Interviewer: How does a binder grip a long helical surface where greasy side chains and tyrosines lie among lysines and glutamates? That is the problem posed by our target, a WXG100 family type VII secretion target from Eubacteriales.

The target sequence is: MSEIKVIKNGLTDYKACVKKVEDKFSELEQVESSLRKRLQNKEWQGKSRDKCEIMLTLTAAYKRKIKEILDEMDRKEQELQKNVSDFTWKSAAVKSL

The starting design, an 89-residue minibinder, is: MEEEEEEEVEEIMEELEAISKEIKKTVEENINELEEEEDETDDKGDDEDEIPPVVKILLKVLLAIIEIIEMFKIIRGIIRIIEEVKRNL

Predicted structure:
Amino acid sequence: MSEIKVIKNGLTDYKACVKKVEDKFSELEQVESSLRKRLQNKEWQGKSRDKCEIMLTLTAAYKRKIKEILDEMDRKEQELQKNVSDFTWKSAAVKSL
Amino acid sequence: MEEEEEEEVEEIMEELEAISKEIKKTVEENINELEEEEDETDDKGDDEDEIPPVVKILLKVLLAIIEIIEMFKIIRGIIRIIEEVKRNL
Repeated sequence: MSEIKVIKNGLTDYKACVKKVEDKFSELEQVESSLRKRLQNKEWQGKSRDKCEIMLTLTAAYKRKIKEILDEMDRKEQELQKNVSDFTWKSAAVKSL
Repeated sequence: MEEEEEEEVEEIMEELEAISKEIKKTVEENINELEEEEDETDDKGDDEDEIPPVVKILLKVLLAIIEIIEMFKIIRGIIRIIEEVKRNL
């Protein structure tokens, strides 16, 4: 019983953390859009512009990796939910025997 | 969740940390060079918006990435606890 409660609480915390990651992902997209708009200003030239372009490239790569992780975490959450349900069912069946 | 799945999550976290290190290095290098370009001339009236706003933007990117990595570390810890409890059932 207490083990199932620990798992259920863990799944709740897991979902909260994923939500926070999604929120930060959205913030990162807004910052990236601002950087991209600044890079389109052809009057901006120099080392600062070149470094900002490098940072935009790194940020885009990071966003792609974050998206892959979020997709994988969604699949893992579904598997964890199923495993919790299977354990609860098996425990109830054993007790009734 | 099999042990192979835990290894895949850890590999992904390692890749995120490697990318984060590169971003942090790039931000730190940009800050140093921006300080060098601002030299001694006190041009508080200088309207080089890209220097102050660009630095703020780069710092916000770095902070967001660090927070995301910390949240993934928390997620990894939660998964490990759940799997450990599962094995002891």

Designer: It lays two helices along that surface, burying nonpolar groups while leaving charges near water or a partner. Every structure and every change in binding here is computed, not measured.

Interviewer: The first candidate swaps two binder residues, L16R and N30K. Is it a poorer binder than the starting design?

Designer: Yes, it is predicted to be poorer. Leu16 originally rests against the target's Tyr62 and Ile69, and Asn30 against its Lys51. The candidate has no reliable placement, so its contacts are unknown. Arginine may suit the greasy patch badly, and lysine may repel Lys51, but the effects can't be separated.

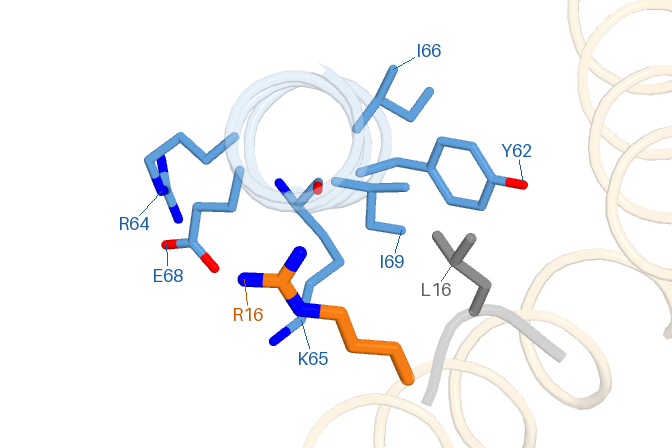
L16R near the target's Tyr62, Lys65 and Ile69, with the old side chain gray, the new one orange and target residues blue. These views use one predicted model apiece and draw its polar contacts as dashes; the text goes by what most predictions agree on, which may be fewer bonds.

Interviewer: Are T26L and I78F favourable together?

Designer: They are neutral in the prediction, so neither is kept. Position 26 shifts from the target's Met55 to its Leu58. Phe78 keeps the target's Gly10 and Tyr14, trading Asp13 for Leu11 and Glu77. Contacts come and go elsewhere too, so the extra bulk seems only to rearrange the packing.

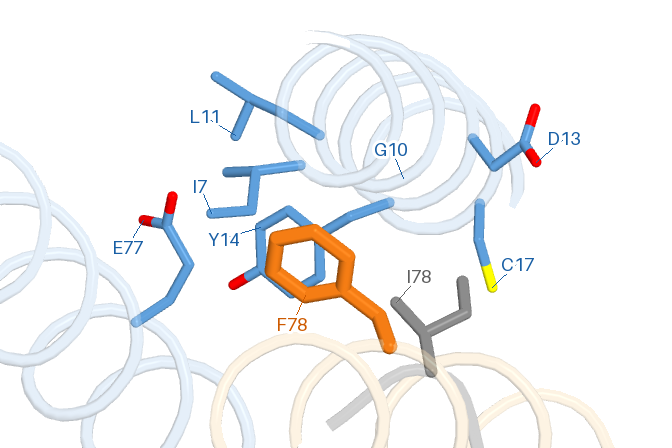
I78F with the target's Gly10, Leu11, Asp13, Tyr14 and Glu77.

Interviewer: Does E8D weaken or strengthen the grip?

Designer: Neither, the modelled grip is essentially unchanged. Glu8 sits near a like charge, the target's Glu72, while the shorter Asp8 only grazes its Lys76. Any repulsion relieved is probably minor, and the swap is left behind.

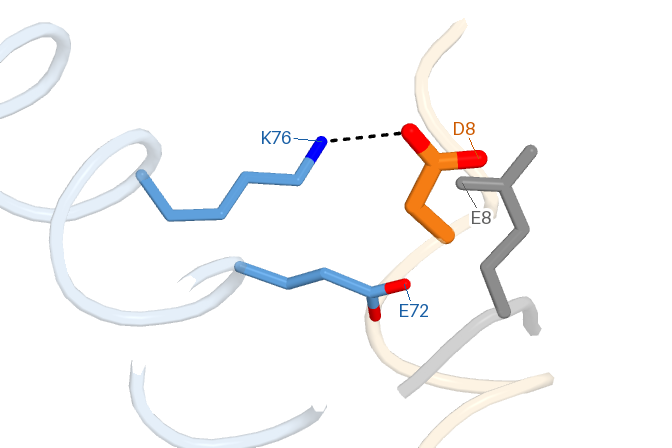
E8D with the target's Glu72 and Lys76.

Interviewer: With E15L and E33K, would the binder hold on more firmly?

Designer: No, less firmly, by the prediction. Glu15 and Glu33 form salt bridges with the target's Lys65 and Lys51. The candidate's position is uncertain, but the swaps remove both acids and put a positive charge where Lys51 could repel it, a plausible combined cost.

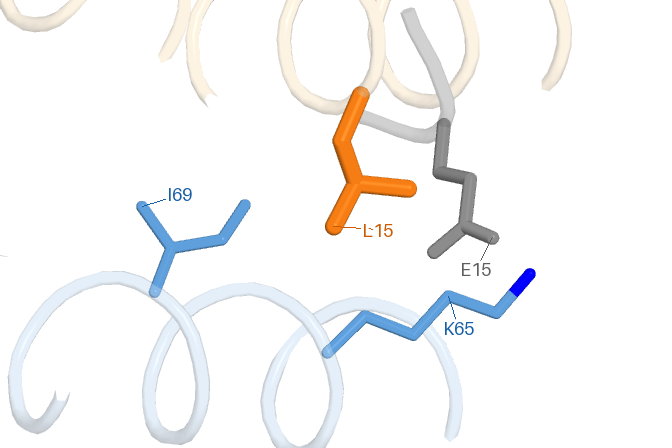
E15L with the target's Lys65 and Ile69.

Interviewer: Does E22W strengthen binding?

Designer: No, predicted binding gets weaker. Glu22 only brushes the target's Leu58, and with tryptophan no dependable arrangement emerges. A large ring may be hard to fit here, but so faint a contact doesn't explain the loss.

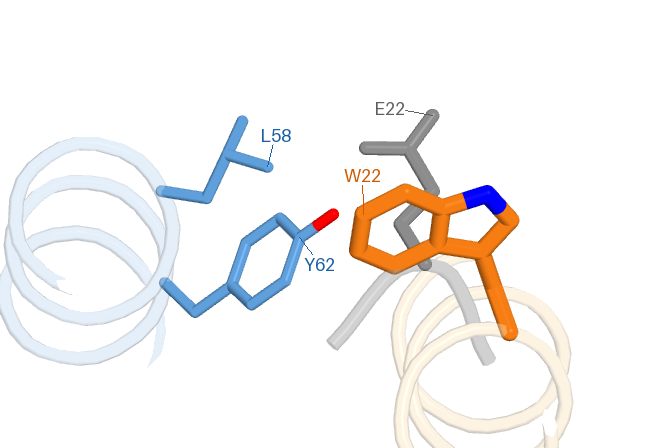
E22W with the target's Leu58 and Tyr62.

Interviewer: Is the candidate with E37L and E83R a poorer binder?

Designer: No, it is computed to be equivalent, and is not kept. Glu37 hydrogen-bonds to the target's Ser48, whereas Leu37 lies against Lys47, Ser48 and Lys51, perhaps making up for that bond with packing. Glu83 hardly reaches the target's Leu80, and Arg83 finds no lasting partner.

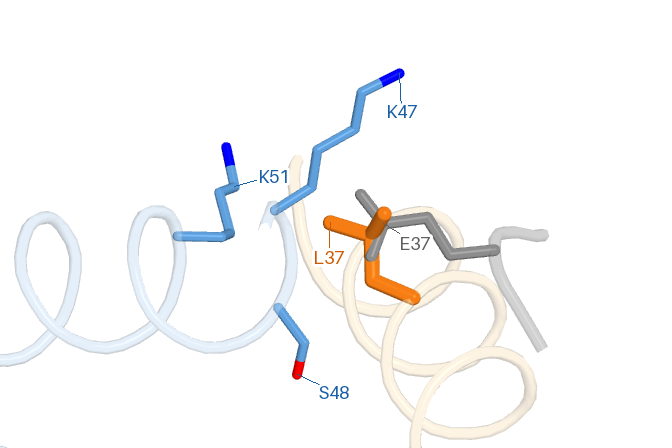
E37L with the target's Lys47, Ser48 and Lys51.

Interviewer: Is E33L alone a favourable swap?

Designer: It is predicted to be neutral. Glu33's salt bridge to the target's Lys51 goes, and Leu33 makes no stable contact. That bridge looks dispensable, although one appearing between the binder's Glu8 and the target's Lys76 may compensate. The starting design stays.

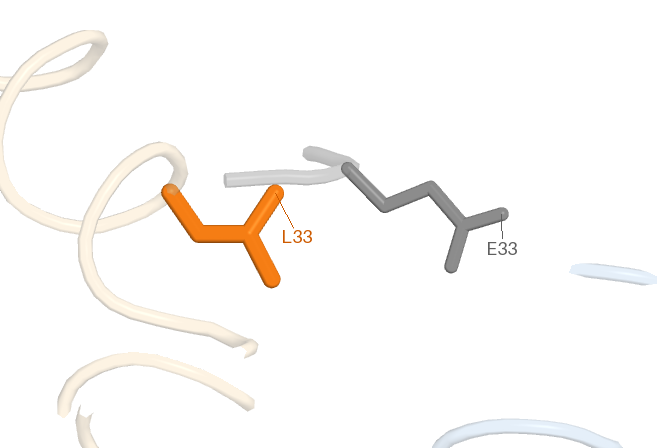
E33L, with no target residue close enough to be drawn.

Interviewer: Do L58F and E83K weaken or strengthen the grip?

Designer: They weaken the expected grip. The binder's Leu58 sits against the target's Met55, Glu83 is at the margin, and the new complex is too uncertain to read. Since an earlier candidate tolerates a positive charge at 83, I suspect crowding by phenylalanine, though that swap is never tested alone.

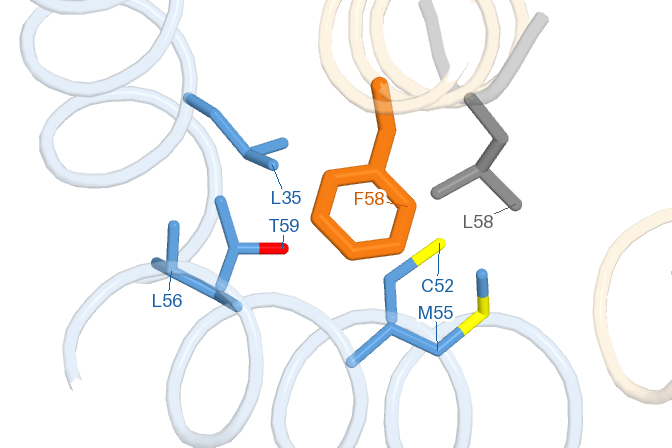
L58F with the target's Leu35, Cys52, Met55 and Thr59.

Interviewer: Would I68L give a firmer hold?

Designer: No, a looser one is predicted. Ile68 fits against the target's Lys24 and Ile66, while the leucine candidate can't be placed with confidence. The two side chains are equal in size but branch at different carbons, which suggests that shape matters here.

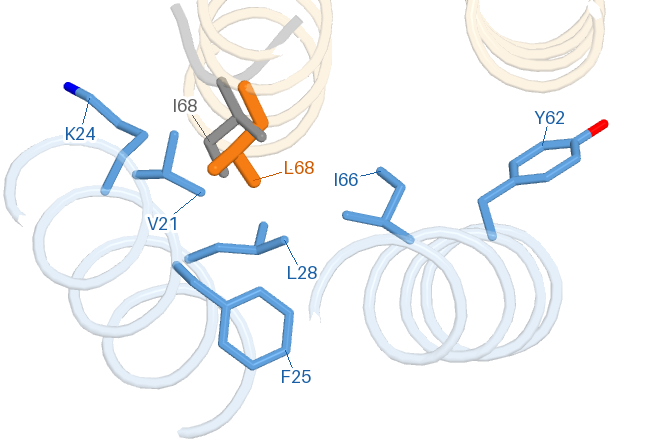
I68L with the target's Val21, Lys24, Tyr62 and Ile66.

Interviewer: Do N30I and I79L strengthen binding?

Designer: Yes, predicted binding is far stronger, and both are carried forward in the best design so far. Ile30 keeps Asn30's contact with the target's Lys51 and adds Cys52. Leu79 keeps the target's Tyr14 and adds Lys76. The binder's Ile23 also reaches the target's Thr59, and its Thr26 and Glu29 meet Lys51. Nonpolar groups can nestle against cysteine and the carbon stems of lysines, so both helices may seat better, but neither swap can take the credit alone.

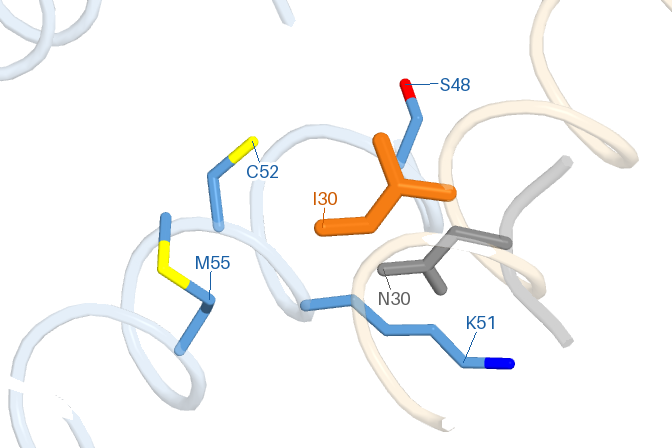
N30I with the target's Ser48, Lys51, Cys52 and Met55.

Interviewer: Does adding E37N and E83M make a poorer binder than the best design so far?

Designer: No, an equivalent one in the model, so they are dropped. Glu37 by now only skims the target's Ser48, and Asn37 has no regular partner. Met83 replaces a salt bridge to the target's Lys76 with packing, while the binder's Glu5 pairs with that lysine instead. These edge contacts seem interchangeable.

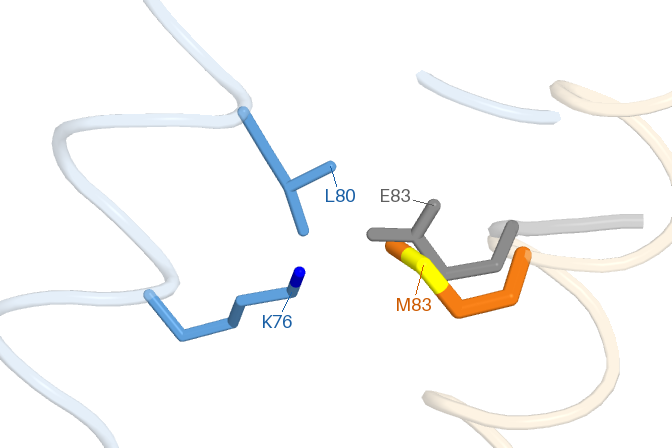
E83M with the target's Lys76 and Leu80.

Interviewer: Are I68A and L79N favourable?

Designer: No, they are predicted to be highly unfavourable. Ile68 is wedged among the target's Lys24, Tyr62 and Ile66, and Leu79 covers Tyr14 and Lys76. No trustworthy complex results. Alanine could leave a cavity and asparagine could bury an unpaired amide, with the share of each unknown.

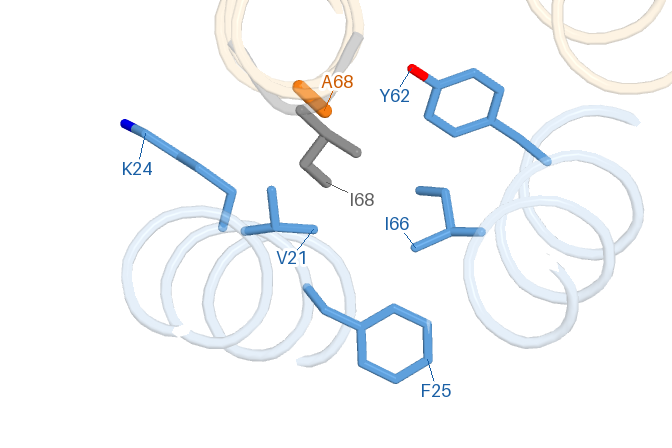
I68A with the target's Val21, Lys24, Tyr62 and Ile66.

Interviewer: Does I23V weaken or strengthen the grip?

Designer: Neither, the computed grip is about the same, and isoleucine stays. Val23 loses the target's Tyr62 but holds its Met55, Leu58 and Thr59, and the binder's Ile19 also meets that leucine. Keeping most of the patch covered apparently suffices.

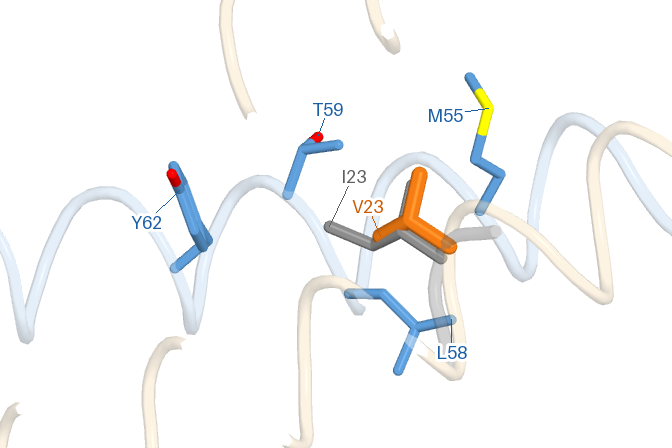
I23V with the target's Met55, Leu58, Thr59 and Tyr62.

Interviewer: With I69Q, would the binder hold on more firmly?

Designer: Yes, more firmly in the prediction, making this the best design so far. The binder's Ile69 merely touches the target's Tyr62, whereas Gln69 both touches it and hydrogen-bonds to it. Meanwhile the bond from the binder's Ile65 backbone to that tyrosine disappears. A flexible amide may be a better partner for the tyrosine's hydroxyl.

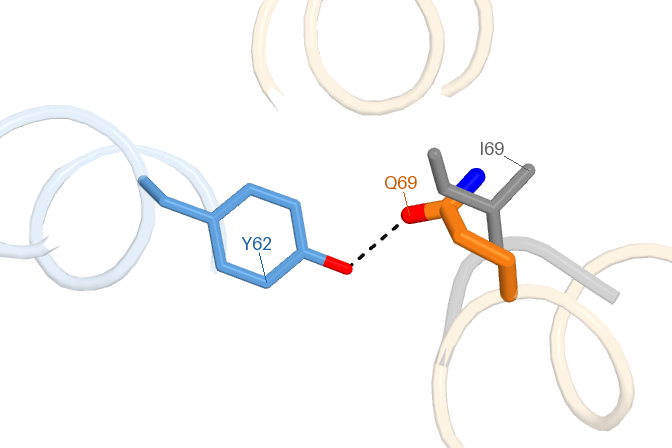
I69Q with the target's Tyr62.

Interviewer: Does M71S strengthen binding?

Designer: No, predicted binding stays about the same, and methionine remains. Met71 lies across the target's Cys17, Lys20 and Val21, which serine scarcely reaches. The contacts don't explain why that loss costs so little.

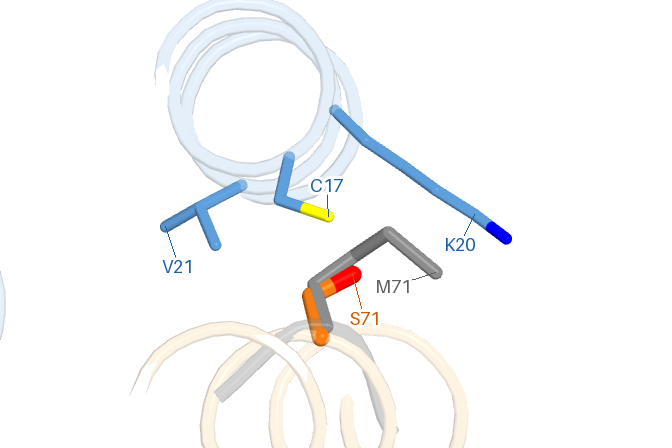
M71S with the target's Cys17, Lys20 and Val21.

Interviewer: Is the candidate with I65L and F72N a poorer binder?

Designer: Yes, it is expected to be far poorer. Leu65 meets the target's Tyr62 just as Ile65 does. But Phe72 spans the target's Val21, Ile69 and Met73, and Asn72 only grazes Val21. Farther off, the binder's Leu16 loses the target's Ile69, and its Ile57 loses Leu35 and Arg38. Removing the ring from a greasy pocket is the likelier cause, though I65L may contribute.

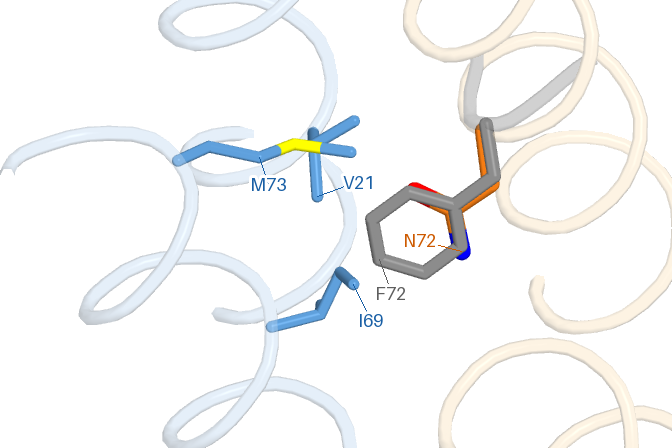
F72N with the target's Val21, Ile69 and Met73.

Interviewer: Which design comes out best overall?

Designer: The one carrying N30I, I79L and I69Q. It is predicted to bind far better than the start, and its interface is modelled with confidence.

Its sequence is: MEEEEEEEVEEIMEELEAISKEIKKTVEEIINELEEEEDETDDKGDDEDEIPPVVKILLKVLLAIIEIQEMFKIIRGILRIIEEVKRNL

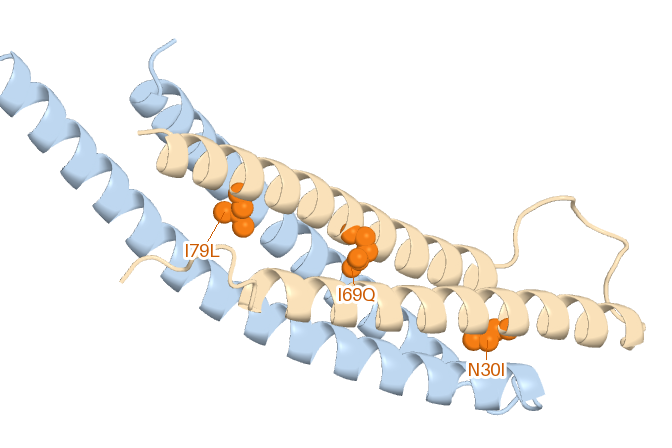
The whole final complex, with the target pale blue, the binder pale orange and the side chains of N30I, I69Q and I79L as orange spheres.

Interviewer: What does this target want from a binder?

Designer: The predictions favour a continuous, well-fitted nonpolar strip. On the binder's first helix, that means Leu16 against the target's Tyr62 and Ile69, isoleucine or valine at 23 over Met55, and Ile30 by Lys51 and Cys52. On the second, it means Ile68 against the target's Lys24 and Ile66, Phe72 among Val21, Ile69 and Met73, and Leu79 by Tyr14 and Lys76. Within that strip, they favour glutamine at binder position 69, hydrogen-bonding to the target's Tyr62. Binder positions 8, 37, 71 and 83 look more forgiving.

They argue against leucine at 68 and tryptophan at 22. Less certainly, since the evidence comes from paired swaps, they disfavour small or polar replacements at 68, 72 and 79, phenylalanine at 58, positive charges at 16, 30 and 33, and giving up the binder's Glu15, which pairs with the target's Lys65.